Side-chain choices in a minibinder against antibiotic biosynthesis monooxygenase

A helical isoleucine lay at the center of this site on the target, an antibiotic biosynthesis monooxygenase from Pseudomonadota. The structures and binding effects described here were all computed, not measured.

Target sequence: MAAGVILEVKAKPGTGDELVAFFRSILPETRAHDGCTSVETLRNSDDPDLVVVVEVWESREQYEKYLAWQRDRGTSARLIGRLAESPSIRHFELTDA

Starting binder: MREMLEILLEIAEKDPEAERLAKMEDFYDFFGYQAEKFGKENDPTREEMREFVLKIIELFIKF

Co-folded model of the target and the binder:
């Protein structure tokens, strides 16, 4: 079952550009990972420090393997260290709408 | 802030995973920011501070 993932992160005040650059540096590798269908990075138009990453994967299992791999490499910690708040991950099923 | 750091170090003495995190710059970047904010906004008891510290540790282990 194809899986959607929404990651919402809030950068420390005034550091939204650096957070976007961080994603620019790591997301090409994400897009190349087994099971990744698409990744789009969105920035809140009213709050430049708020970033949303919208992902589609062939399965949630593949996403969870990817997430564990990033955690083991320290990439997740580097992301969290840039944030003003705990990240939010929400999981979805794709629909035909 | 200083009391939450003391709590972190007490936990790290008994938990190898917490000990590892307590040596990471990225952990302290987030921990310091969150601890200062939590202390200013809440005037927490020591028990509330401990629960907060444990939540940050869990975030880094799980995420």
């Amino acid at each position: 079952m194809a899986a959607g993932v929404i990651l919402e992160v809030k950068a420390k005040p005034g550091t939204g550009d650096e957070l976007v650059a961080f994603f620019r540096s790591i997301l090409p590798e994400t897009r190349a990972h087994d099971g990744c269908t698409s990744v789009e990075t969105l920035r809140n138009s009213d709050d430049p420090d708020l970033v949303v990453v919208v992902e589609v994967w062939e399965s949630r299992e593949q996403y969870e393997k990817y997430l564990a791999w990033q955690r083991d490499r320290g990439t997740s910690a580097r992301l969290i260290g840039r944030l003003a708040e705990s990240p939010s991950i929400r999981h979805f099923e794709l629909t035909d709408a | 802030m200083r009391e939450m750091l003391e709590i972190l170090l007490e936990i790290a003495e008994k938990d190898p995973e917490a000990e590892r995190l307590a040596k990471m710059e990225d952990f302290y970047d987030f921990f310091g920011y969150q601890a200062e904010k939590f202390g200013k906004e809440n005037d927490p008891t020591r028990e509330e501070m401990r629960e907060f510290v444990l939540k940050i540790i869990e975030l880094f282990i799980k995420f």

That isoleucine, I80, was surrounded by binder F30 on helix 3, L59 and F60 on helix 4, and the terminal F63. Binder helix 3 also met the target through D26, D29, Y33 and Q34. Each mutant was made from, and compared with, the best binder so far, called the baseline.

1. L59F/I61W/F63L gave a large predicted loss and was discarded. Binder L59 had rested on target I80, S86 and P87, while F63 had nestled among target L7, L79, I80, P87 and I89. Binder I61 had only grazed target R71. The mutant had no reliable placement, perhaps because its bulk no longer matched this hydrophobic patch.

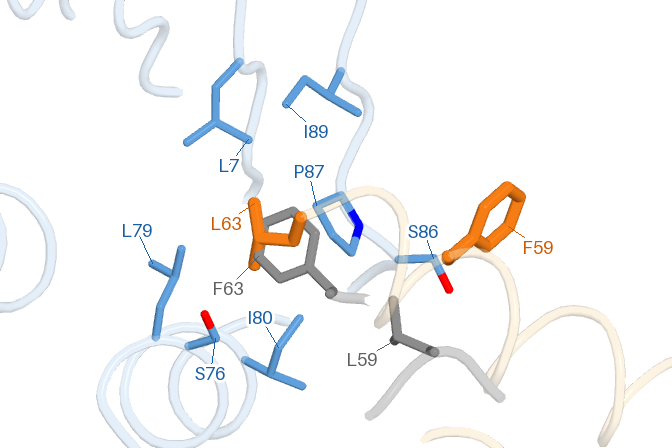
F63L and L59F near target L7, I80, P87 and I89, with old side chains gray, new ones orange and target residues blue. Each close-up shows one of several predicted models, with close polar atoms joined by dashes; the description keeps to bonds found in a majority of the models.

2. K14V/F30Y was a better predicted binder and became the baseline. Binder Y30 retained packing against target I80, L83 and E85, and hydrogen-bonded to the S86 backbone where phenylalanine had simply packed. The hydroxyl may have helped, but its effect could not be separated from that of K14V, away from the interface in helix 1.

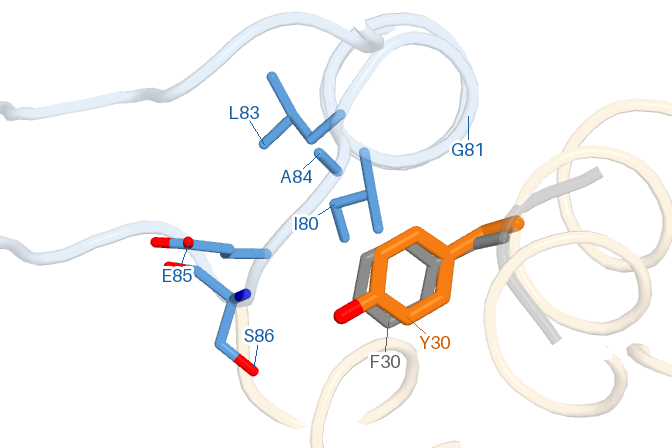
F30Y beside target I80, L83, E85 and S86.

3. Y28H/F52K/I61V/K62H was expected to enhance affinity and was carried forward. On binder helix 4, V61 still skimmed target R71, and H62 preserved a backbone hydrogen bond to it. Binder positions 28 and 52 had no lasting target contact before or after, so the contacts left the gain unexplained.

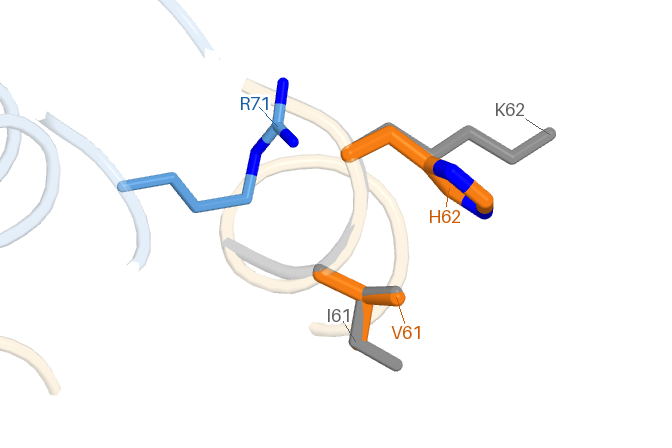
K62H and I61V next to target R71.

4. With Y30N/L59T/H62K, predicted affinity fell sharply, and the baseline stood. Binder N30 hydrogen-bonded to the backbone of target L83 and E85 instead of packing against them, and binder T59 lost target I80. Binder K62 kept the backbone bond, but D29 and Y33 let go of target K12. Small polar side chains apparently could not replace the lost packing.

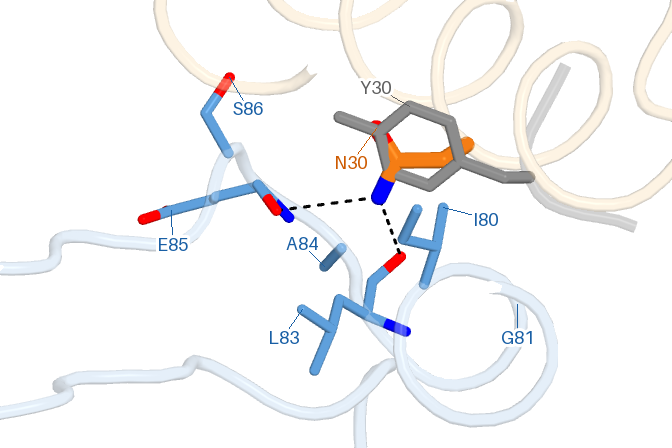
Y30N with target I80, L83, E85 and S86.

5. Y30F/L59I/V61R/H62K left predicted affinity about unchanged and was not adopted. Binder F30 lacked the hydrogen bond to target S86 but kept the ring's packing, while I59, R61 and K62 reproduced their predecessors' contacts. This suggested that hydrophobic coverage mattered more than the hydroxyl, and that H62K was unlikely to explain the previous loss.

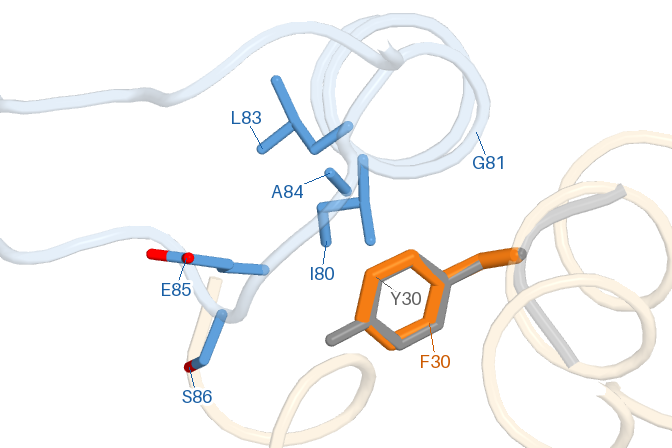
Y30F against target I80, L83, E85 and S86.

6. M24S/D26Q/K37Y made a poorer predicted binder and was dropped. Binder Q26 lay against target A77 and R78, as aspartate had. Faint contacts disappeared between binder loop residue 24 and target A77, and between helix 3 residue 37 and target A84 and E85. Removing a negative charge beside R78 was one possible cause.

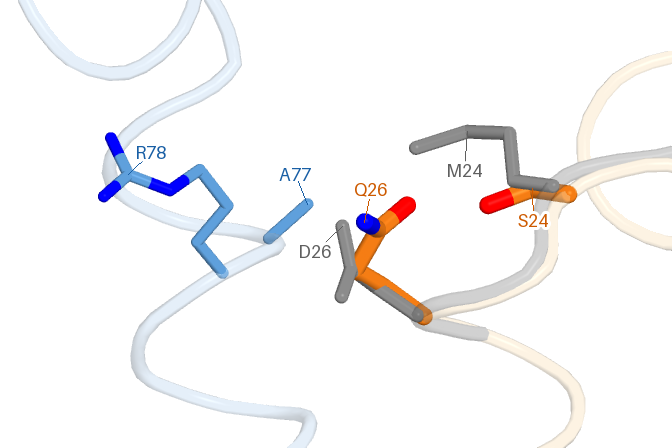
D26Q and M24S near target A77 and R78.

7. D26Q/D29Y was expected to reduce affinity greatly and was rejected. Binder D29 had made a backbone hydrogen bond with target K12 and sat against G81. Glycine lets a neighboring helix approach closely, so tyrosine may have been too bulky there, compounding the lost charge at binder position 26. No dependable complex emerged.

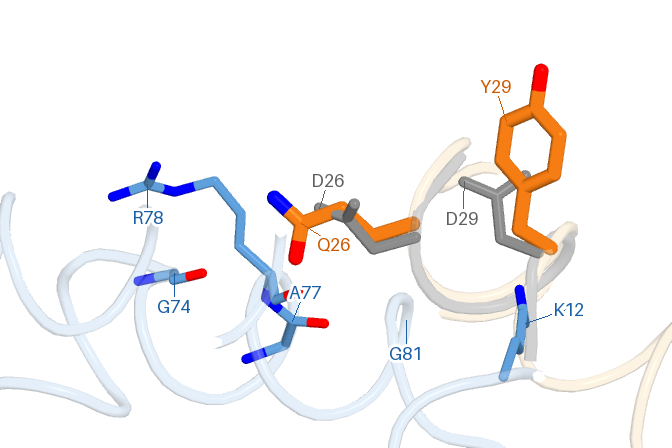
D26Q and D29Y with target K12, A77, R78 and G81.

8. Y33E/L59F produced a large predicted loss, leaving the baseline in place. The ring of binder Y33 had covered target K12, P13 and A84, a surface that glutamate would probably cover poorly despite its charge. Binder F59 may also have crowded target I80 and P87, although the mutant's binding mode was uncertain.

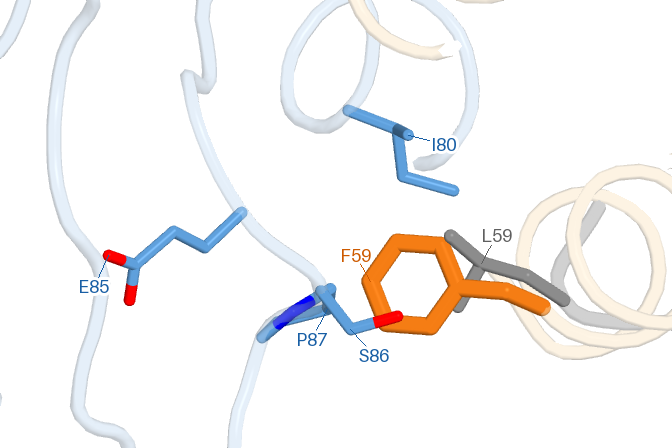
L59F beside target I80, E85, S86 and P87.

9. Y33F/K37W/F63V was a far poorer predicted binder and was set aside, with no convincing fit to the target. Valine was probably too short to replace binder F63 among target L7, L79 and I89. Removing the hydroxyl of binder Y33, or adding tryptophan at the interface edge, could also have contributed.

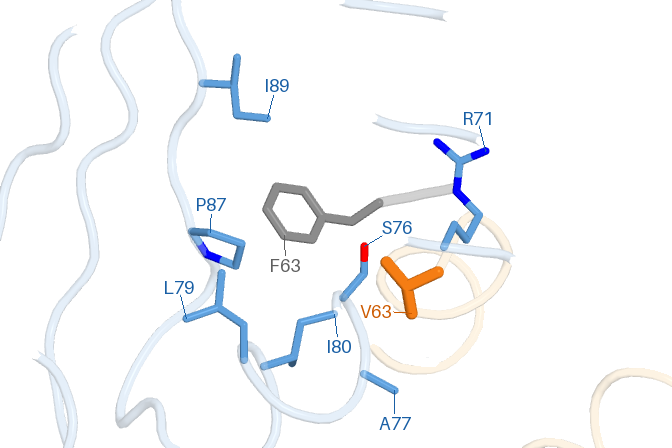
F63V among target L79, I80, P87 and I89.

10. L9A/M24S brought a predicted gain, and both substitutions were kept. Position 9 in binder helix 1 stayed clear of the target, and S24 gave up methionine's glancing contact with target A77. Neither observation explained the gain, but it made M24S a less likely culprit in mutant 6.

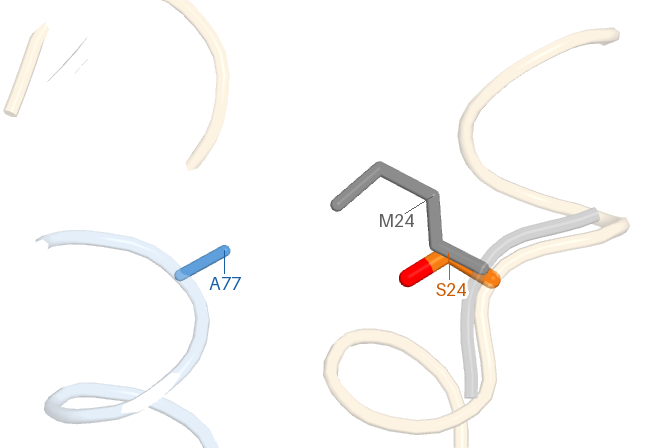
M24S near target A77.

11. D15S/Q34V/K40R was expected to enhance affinity and became the baseline. Binder Q34 had hydrogen-bonded to the backbone of target A84, which valine merely brushed, so that bond appeared dispensable. Binder positions 15, in a loop, and 40, in helix 3, made no persistent target contact. The source of the gain was unclear.

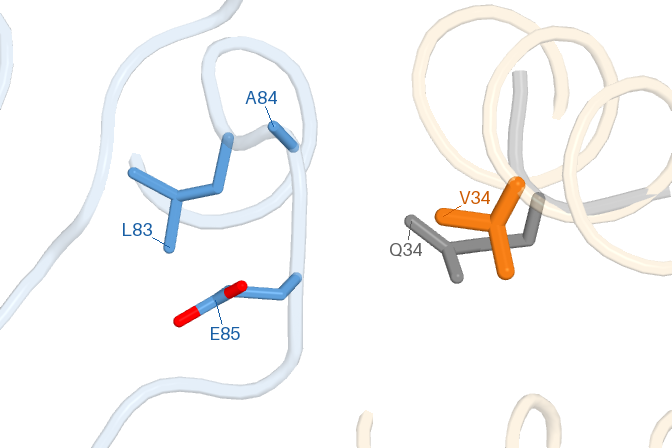
Q34V alongside target L83, A84 and E85.

12. For D26A/D29Y/H62M, the predicted loss was large, and nothing was retained. The baseline had touched target A77 and R78 through D26, K12 and G81 through D29, and R71 through H62, but the mutant could not be placed reliably. A second setback involving D29Y fit the idea of crowding at G81 without isolating it.

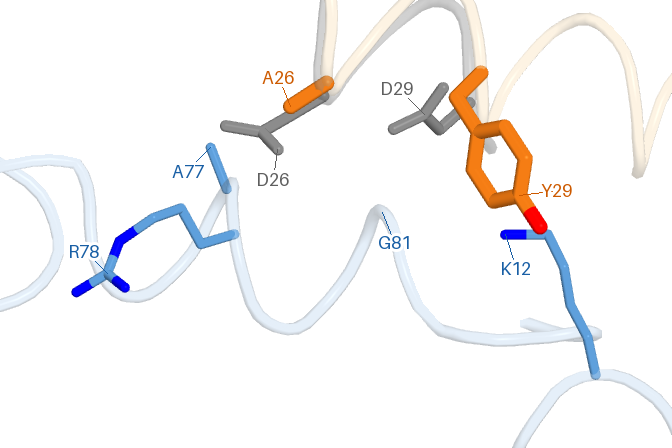
D26A and D29Y facing target K12, A77, R78 and G81.

13. A35G/K55E/E58N yielded a better predicted binder and was carried forward. Position 35 in binder helix 3 and positions 55 and 58 in helix 4 had no regular target partners in either version. The benefit may have been indirect, since the contacts offered no explanation.

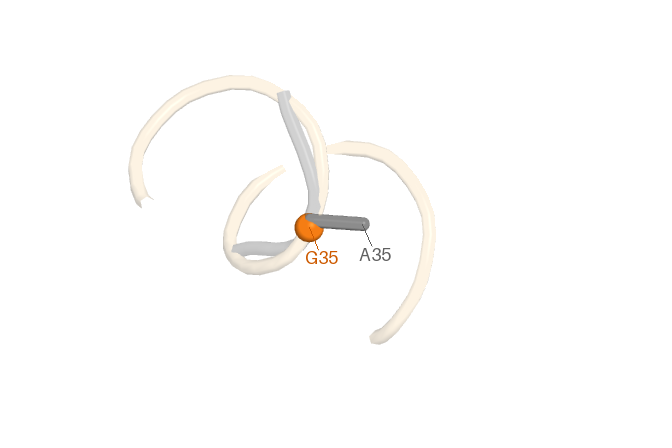
A35G in the binder, with no target residue close enough to draw.

14. D29Q/Y30I/F60T was expected to reduce affinity severely, so the baseline stayed. The substitutions removed the binder rings flanking target I80, one also reaching L83 and E85 and the other A77, and lengthened the side chain facing G81. No trustworthy pose remained. Lost aromatic packing was a plausible cause, as was the weaker helix preference of threonine.

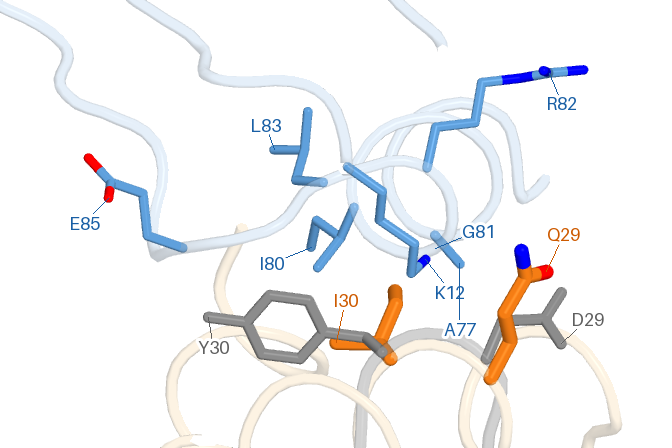
Y30I and D29Q near target K12, I80, G81, L83 and E85.

15. Y30F/V34L/V61R/F63L was a much poorer predicted binder and was discarded, its placement unresolved. Y30F and V61R had been tolerated in mutant 5, which pointed toward F63L or V34L. Binder V34 had hardly touched the target, so losing the terminal ring from the patch around target L7 and I89 seemed the likelier cause.

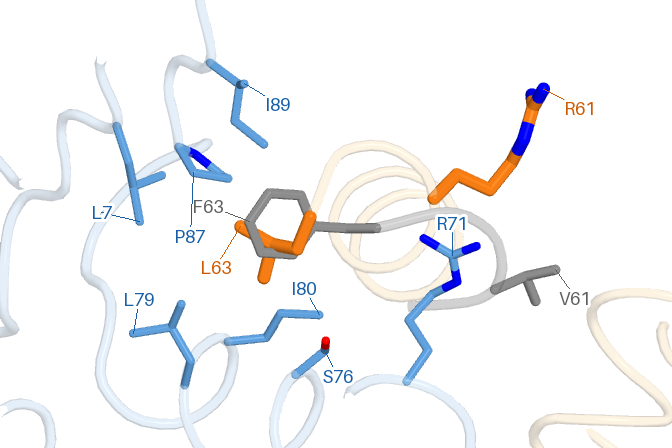
F63L and V61R with target L7, R71, I80, P87 and I89.

16. D26E/D29E/Y33K led to a steep predicted loss and was not kept. The binder's acids retained their charge but grew longer, possibly too long for the surface around target A77 and G81. Lysine replaced a packing ring with a positive charge beside target K12. With no credible complex, these explanations remained tentative.

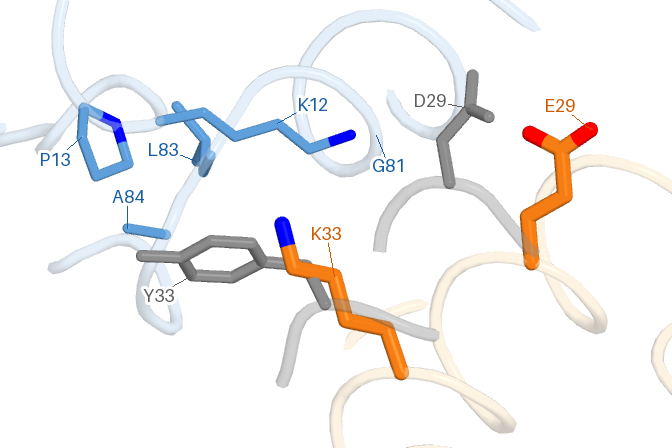
Y33K and D29E beside target K12, P13, G81 and A84.

The best design overall was mutant 13, a far better predicted binder than the start, with a confidently modelled interface. It combined the substitutions from mutants 2, 3, 10, 11 and 13.

Final binder: MREMLEILAEIAEVSPEAERLAKSEDFHDYFGYVGEKFGRENDPTREEMREKVLEIINLFVHF

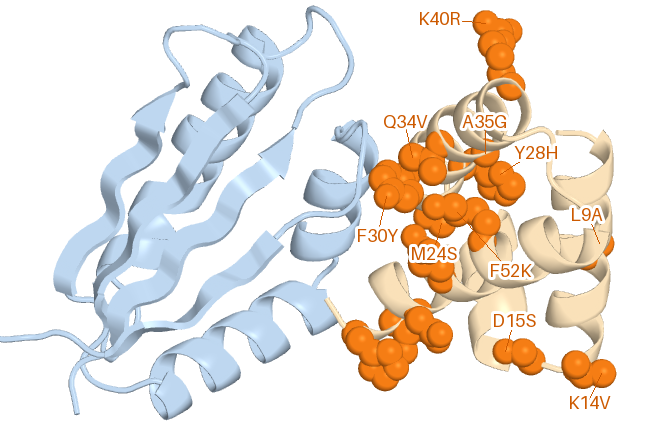
The final complex, with the target pale blue, the binder pale orange and side chains that differ from the start as orange spheres.

The predictions favored hydrophobic packing around target I80, supplied by the binder's tyrosine or phenylalanine at 30, leucine or isoleucine at 59, and phenylalanines at 60 and 63. Around that core, they favored short aspartates at binder positions 26 and 29, facing target R78 and G81, and tyrosine at 33 over target K12, P13 and A84. Binder position 62 made its backbone bond to target R71 as either histidine or lysine.

The changes to avoid, all inferred from combined substitutions, were smaller aliphatic residues at binder position 63, phenylalanine or threonine at 59, larger residues at 29, loss of aspartate at 26, and loss of the rings at 30, 33 or 60. Most predicted gains came with that core intact and substitutions at its edge or away from the target.